The target is a DUF1874 domain-containing protein. Its binding site combines a lysine-rich N-terminal segment, a short β-strand, and neighbouring helices and loops.

Target sequence: MKKINDDKINKMPIALFNGTVATTNGIYQISNITIEEAKALIQEHSYISAIGHEATAQAMSDLLGVGVEMNRIQFFQEVGQKAIVLKLNVRPPEGVILTREEIEKVGYSFKLMERLQ

The binder is an antibody Fv, numbered sequentially along each chain.

Starting design: VH: EVQLVESGGGLVQPGGSLRLSCAASGFNLRYYEMNWVRQAPGKGLEWVGEIESENDGSTTHYAESVKGRFTISRDDSKNSLYLQMNSLKTEDTAVYYCAREFSHYNRSYTGKSGSNPWGQGTTVTVSS VL: DIVMTQTPLSLSVTPGQPASISCKSSQSLQLSLGRNFLNWVLQKPGQSPQRLIYEASNRSSGVPDRFSGSGSGTDFTLKISRVEAEDVGVYYCMQILDDNTFGQGTKLEIK

Co-folded model of the target and the binder:
């Protein structure tokens, strides 16, 4: 018998971005994180996609092993809210989806963006 | 562009077995909780069971009425979900639907168009 | 098991008039941040079910704003401010807190 009894349901969701975009005036801390650190954060939080590029959403999904859809919204981080930012070193043309091997070849980085104020 | 298509329904005698398939397109089903729901003729919807996402350990859960007789699995290479039904009873007669995640506890859908796709259903008739 | 009870089980409405459907759960569906794990689902005649409302009050994409959900804890309501012919079908509330259970359904008809 399954229950929704997961503490992450009661935490502020972590945002997923394809760029370091600050839509609200404030102070943000931005740091590099590893893919392992990004995976750990996704295990501890619910999340919301604000990734407006399909190839980047699919890359995030494949890299983190969770479902991530493209979602073209303007996201407003709350104070204390974290965001995981995926940047591919090469932006594929619209409609092109990279395989996992191709993602590793072009390279990528993850950043953690947290709104402090 | 997200789609689910069920197949494999048919006529079977009590005590028989049947395997239903649900082919997914437009998403990688192993990253989502997937559900089976059935509807007996003239009746309401009844949840049958689920398989959790790969990230959540692929654990399966079943309604009491089918526990021990039905098994949910998936095949990543075919992007397909399966329902193996054994020891079928006349009360298992229904249209069977597959559906992607009913819960968004791993995701927030605030102000978004997030889909909750259901397939078209496949009919299982258990009679002698 | 969480039991979901809908009232009424059948509803006949003149086009343009409002409709209201009640759903009660045997246990609270609300967690500490005020989130309510209740969905509303519509099955139109001859069609597969479709989600209308998630987390008690949020409309799914493409759902007209004449549909609204409200309530918390154990008591929930779906309202249609002005019923249209396309709204015919069976409406189910559904809890997603523990093993996903449906109410009995409410059949909406136009008279």
């Amino acid at each position: 018998m399954k229950k929704i009894n997961d503490d992450k349901i009661n935490k502020m969701p972590i945002a997923l971005f394809n760029g370091t975009v600050a839509t609200t005036n404030g102070i943000y801390q931005i740091s590099n994180i590893t893919i392992e650190e990004a995976k750990a954060l996704i295990q501890e939080h619910s999340y919301i996609s604000a990734i407006g590029h399909e190839a980047t959403a699919q890359a995030m999904s494949d890299l983190l092993g969770v479902g991530v859809e493209m979602n073209r919204i303007q996201f407003f981080q709350e104070v204390g809210q974290k965001a995981i930012v995926l940047k591919l070193n090469v932006r594929p043309p619209e409609g092109v989806i990279l395989t996992r091997e191709e993602i590793e070849k072009v390279g990528y980085s993850f950043k953690l963006m947290e709104r402090l104020q | 562009e997200v789609q689910l298509v069920e197949s494999g329904g048919g006529l079977v005698q009590p005590g028989g077995s049947l395997r239903l398939s649900c082919a997914a397109s437009g998403f990688n089903l192993r990253y989502y909780e997937m559900n089976w729901v059935r509807q007996a003729p003239g009746k309401g919807l009844e949840w049958v069971g689920e398989i959790e996402s790969e990230n959540d350990g692929s654990t399966t859960h079943y309604a009491e009425s089918v526990k021990g007789r039905f098994t949910i699995s998936r095949d990543d290479s075919k992007n397909s979900l399966y329902l193996q039904m054994n020891s079928l009873k006349t009360e298992d007669t229904a249209v069977y639907y597959c559906a992607r995640e009913f819960s968004h506890y791993n995701r927030s859908y605030t102000g978004k168009s997030g889909s909750n796709p259901w397939g078209q259903g496949t009919t299982v008739t258990v009679s002698s | 098991d969480i039991v979901m009870t809908q009232t009424p089980l059948s509803l006949s409405v003149t086009p343009g008039q409002p409709a209201s459907i009640s759903c009660k759960s045997s246990q609270s569906l609300q967690l500490s941040l005020g989130r309510n794990f209740l969905n509303w689902v519509l099955q139109k005649p001859g069609q597969s079910p479709q989600r209308l409302i998630y987390e008690a009050s949020n409309r799914s994409s493409g759902v007209p704003d004449r549909f609204s959900g409200s309530g918390s804890g154990t008591d929930f309501t779906l309202k249609i401010s002005r019923v249209e012919a396309e709204d015919v079908g069976v409406y189910y509330c559904m809890q997603i807190l523990d093993d996903n259970t449906f109410g009995q359904g409410t059949k909406l008809e136009i008279k």

All structures and binding effects described here are computed, not measured. Each variant is compared with the template, the best design so far.

## Variant 1: VH 102 and 115

VH F102->L/S115->H is predicted to bind more tightly and becomes the template. Neither new CDR-H3 residue contacts the target steadily, and previously only S115 grazed target E69. Elsewhere, VH E33 and E50 move their salt bridges from target K2 to K3. The effect may be indirect, through loop shape, and neither substitution can be credited alone.

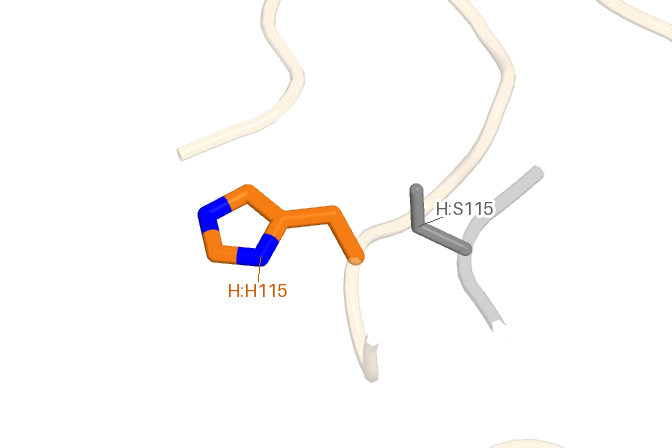
VH S115->H, with the old binder overlaid on the new pose, the old side chain gray and the new orange; target residues, blue elsewhere, are too distant to appear. The close-ups each come from a single predicted structure, whose polar contacts are dashed; the description keeps to bonds found in a majority of the models.

## Variant 2: VH 105

VH Y105->H gives a large predicted loss. In the template, this CDR-H3 tyrosine lies against target N5, K8, I9 and S46, hydrogen-bonds to the N5 backbone, and pairs its main chain with that of target Y47. Histidine only brushes K8, and the pose shifts. The smaller, more polar ring probably cannot span the N-terminal segment and the strand.

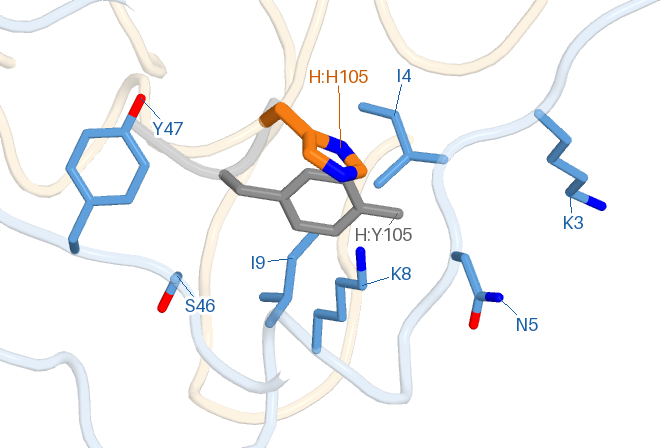
VH Y105->H among target N5, K8, I9, S46 and Y47.

## Variant 3: VH 55 and VL 33

VH N55->F/VL L33->G is predicted to bind far more weakly. In CDR-H2, N55 hydrogen-bonds to target Q43 and rests against V66, while VL L33 skims target I9. The variant has no reliable pose, so its contacts are unknown. Phenylalanine cannot supply that hydrogen bond and glycine may loosen CDR-L1; either could contribute.

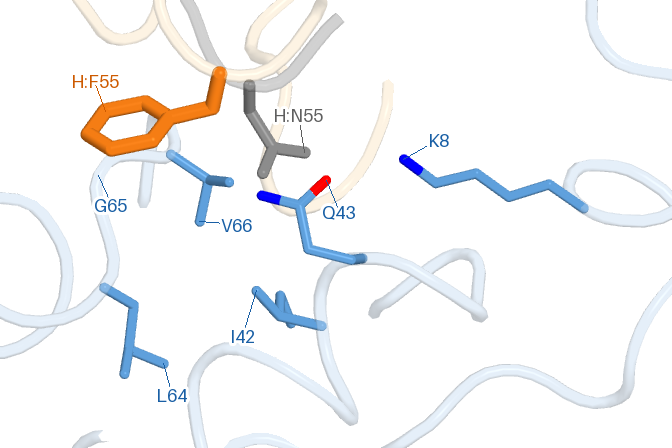
VH N55->F, overlaid on the template pose, near target Q43 and V66.

## Variant 4: VH 105 and 112

A large predicted loss follows VH Y105->T/K112->Y, and the binder cannot be placed with confidence. VH K112 has no stable target contact in the template, so the likelier cause is that threonine is too short to replace the tyrosine ring, although the substitutions are not separated.

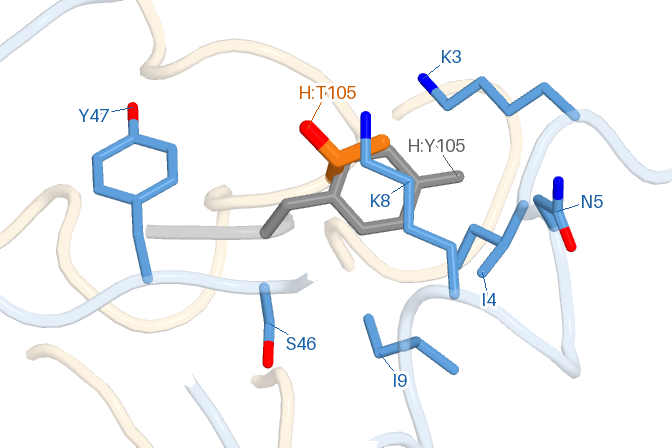
VH Y105->T, overlaid on the template pose, near target N5, K8, I9 and Y47.

## Variant 5: VH 32 and 50

With VH Y32->M/E50->R, predicted binding is much weaker and no dependable pose emerges. In the template, VH Y32 covers target G67 and VH E50 forms a salt bridge with target K3. Reversing a charge beside the target's lysines plausibly causes repulsion, though losing the aromatic ring may also matter.

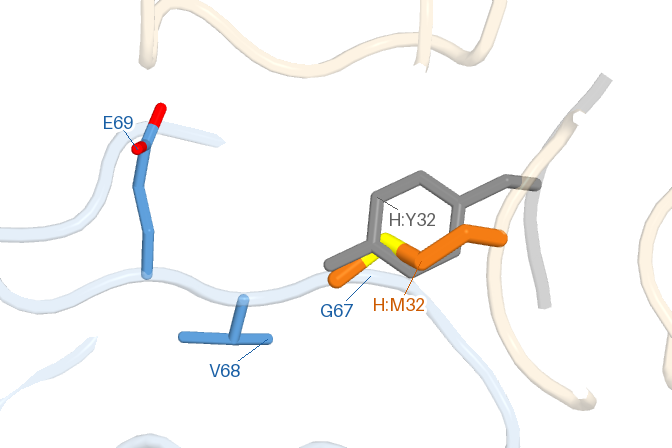
VH Y32->M beside target G67, V68 and E69.

## Variant 6: VH 105

VH Y105->W is predicted to bind far more weakly. Tryptophan retains packing against target K8 but loses the tyrosine's other contacts, including both hydrogen bonds. Aromatic character alone thus seems insufficient: the site appears to suit tyrosine's particular shape and terminal hydroxyl.

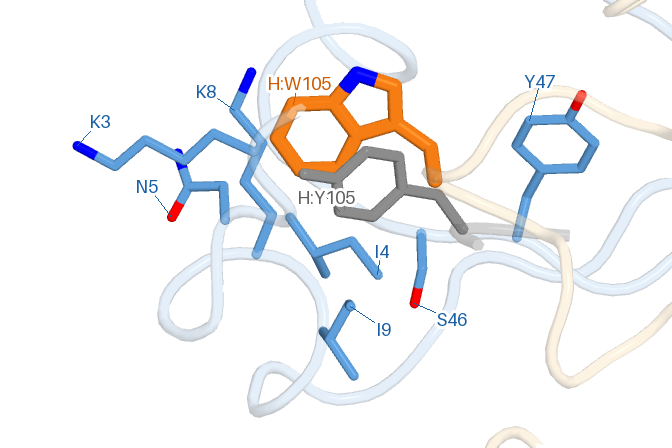
VH Y105->W among target N5, K8, I9, S46 and Y47.

## Variant 7: VH 104

VH H104->K yields a large predicted gain and is carried into the template. Histidine lies against target K3 and I4; lysine keeps the I4 contact but brings a like charge near K2. VH E33 and E50 return to target K2, and VH H61 again touches it. The same rearrangement accompanies the loss in variant 6, so these contacts do not explain the gain.

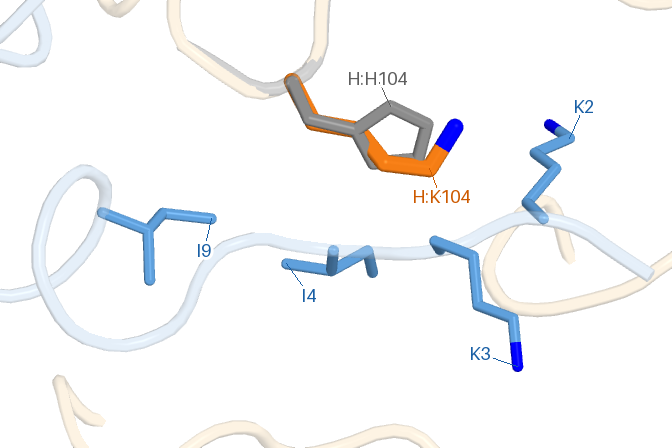
VH H104->K near target K2, K3, I4 and I9.

## Variant 8: VH 55 and VL 30

VH N55->I/VL Q30->L brings a predicted loss. Isoleucine touches target Q43 and V66 but cannot make asparagine's hydrogen bond to Q43, a plausible cost. VL position 30 has no lasting target contact with either side chain, although neighbouring VL L31 loses its packing against target I9.

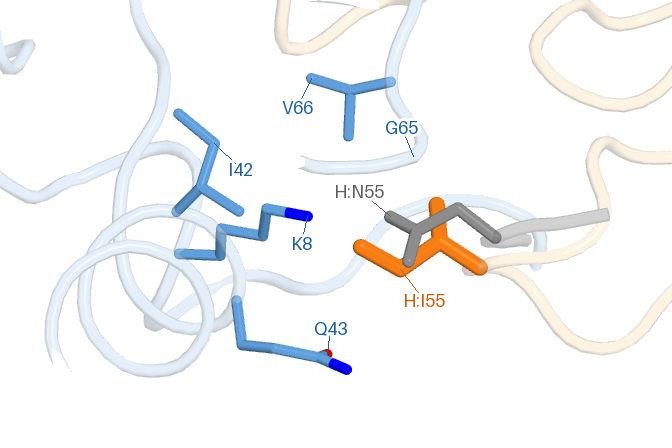
VH N55->I beside target Q43 and V66.

## Variant 9: VH 106 and 108

The VH N106->G/S108->H variant is predicted to bind much more weakly. VH N106 rests on target Y47 and hydrogen-bonds to E69 and the G67 backbone, whereas glycine scarcely reaches Y47. Histidine exchanges serine's hydrogen bond to the target S49 backbone for packing against E69. A new salt bridge from VH R100 to target E69 apparently cannot compensate for the dismantled polar network.

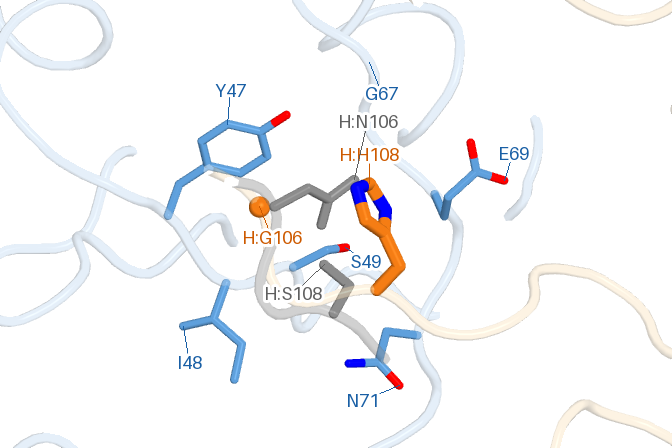
VH N106->G/S108->H near target Y47, S49, G67 and E69.

## Variant 10: VH 105 and 106

For VH Y105->G/N106->G, the predicted loss is large. The main-chain bond from position 105 to target Y47 survives, but the side-chain interactions at both positions essentially vanish. Backbone pairing alone seems inadequate, and consecutive glycines may also make the loop too flexible.

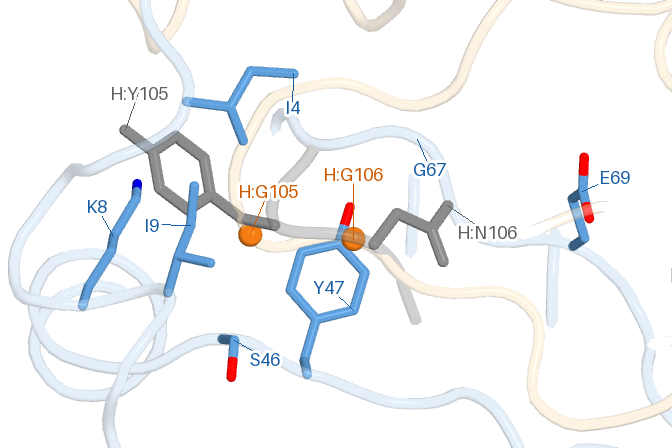
VH Y105->G/N106->G near target K8, I9, Y47, G67 and E69.

## Variant 11: VL 33 and 96

VL L33->K/I96->V leaves predicted binding about the same, and the template stays. Lysine gives up leucine's packing against target N10, while position 96 has no steady contact before or after. That packing therefore appears dispensable.

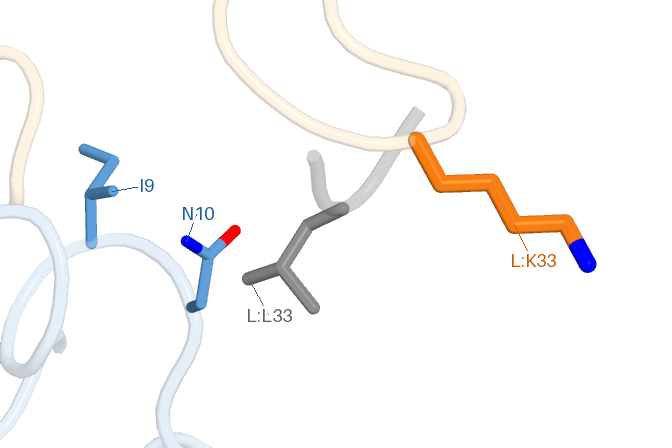
VL L33->K near target I9 and N10.

## Variant 12: VH 55

On its own, VH N55->I is predicted to bind more weakly. Contact with target V66 persists, but simple packing again replaces the hydrogen bond to Q43. This substitution could account for variant 8, and it suggests that the target's glutamine amide prefers a polar partner.

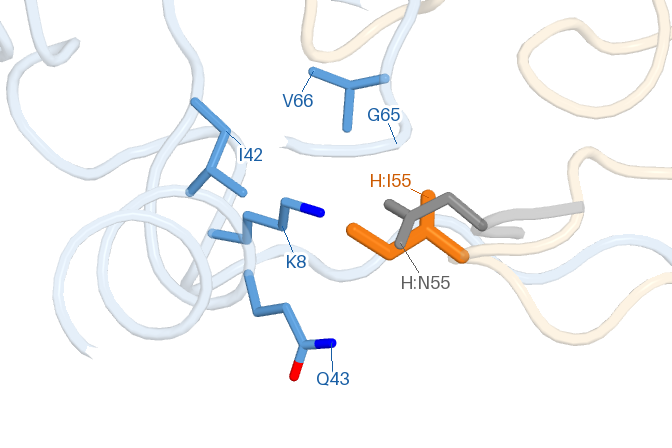
VH N55->I with target I42, Q43 and V66.

## Variant 13: VH 108

A predicted loss results from VH S108->G. Serine's hydrogen bond to the target S49 backbone disappears, leaving only glancing contact with Y47 and I48. Histidine also lacks this bond in variant 9, so a small hydroxyl side chain seems well matched to the strand.

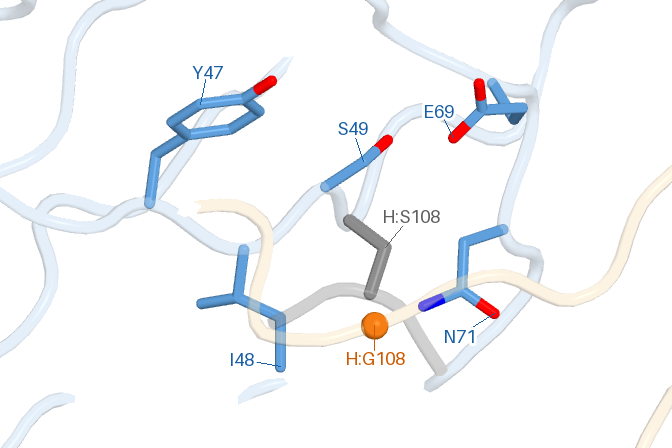
VH S108->G beside target Y47, I48 and S49.

## Variant 14: VL 30 and 60

VL Q30->L/S60->D is predicted to bind more weakly. Neither position engages the target steadily in either design. VH E33 and E50 switch from target K2 to K3, which also lies near the like charge of VH K104, but the contacts do not show how the substitutions would cause this.

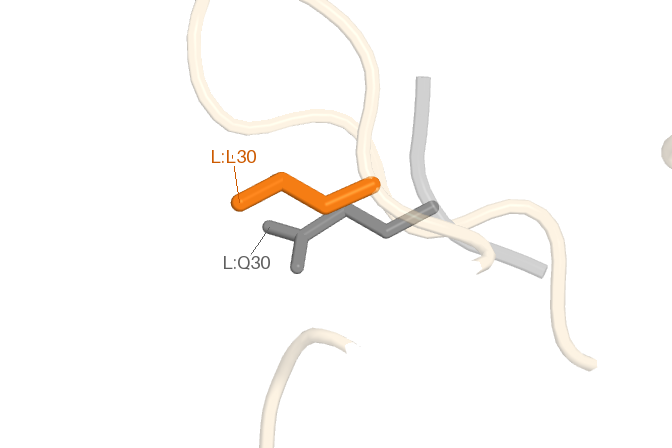
VL Q30->L, with no target residue near enough to draw.

## Variant 15: VH 113 and VL 33

Predicted binding is essentially unchanged by VH S113->N/VL L33->Q, which is not carried forward. Asparagine loses serine's packing and hydrogen bond with target M70, while glutamine preserves leucine's contact with target N10. Both positions appear to tolerate these changes.

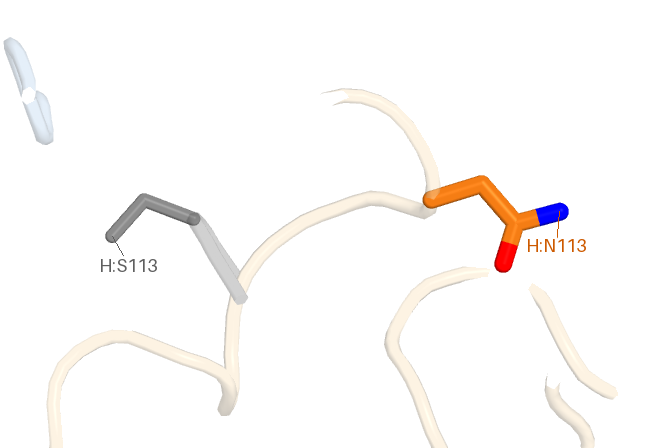
VH S113->N, with the old binder overlaid on the new pose and no target residue near enough to draw.

## The best design and the target's preferences

The best design is variant 7, carrying VH F102->L/H104->K/S115->H with an unchanged VL. It is predicted to bind far more tightly than the starting design, through a confidently modelled interface.

Final design: VH: EVQLVESGGGLVQPGGSLRLSCAASGFNLRYYEMNWVRQAPGKGLEWVGEIESENDGSTTHYAESVKGRFTISRDDSKNSLYLQMNSLKTEDTAVYYCARELSKYNRSYTGKSGHNPWGQGTTVTVSS VL: DIVMTQTPLSLSVTPGQPASISCKSSQSLQLSLGRNFLNWVLQKPGQSPQRLIYEASNRSSGVPDRFSGSGSGTDFTLKISRVEAEDVGVYYCMQILDDNTFGQGTKLEIK

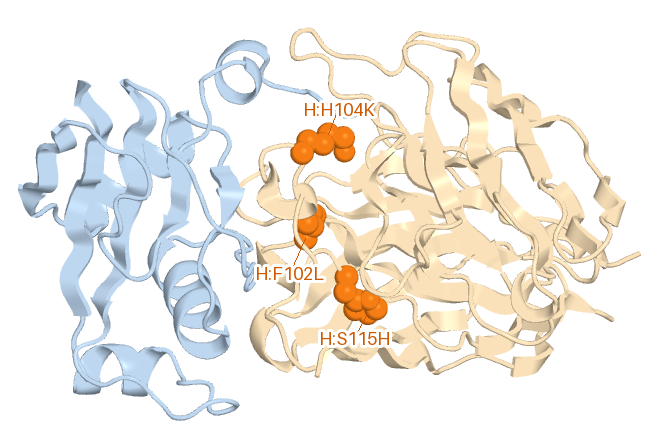
The whole final complex, with the target pale blue, the binder pale orange and the substituted side chains as orange spheres.

The predictions favor an interface centred on CDR-H3: tyrosine at VH 105 to bridge the target's N-terminal segment and strand, asparagine at 106 to bond with target G67 and E69, and serine at 108 to reach the S49 backbone. Lysine is preferred to histidine at VH 104, and the VH L102/H115 pair is also favored, both for unclear reasons.

Around this core, they favor a hydrogen-bonding side chain at VH 55 opposite target Q43 and, less certainly, acidic residues at VH 33 and 50 facing the N-terminal lysines. VL 33 and VH 113 allow some variation. The predictions argue against resizing the VH 105 ring, trading the hydrogen bonds of VH 55, 106 and 108 for bulk or glycine, and probably placing a positive charge at VH 50.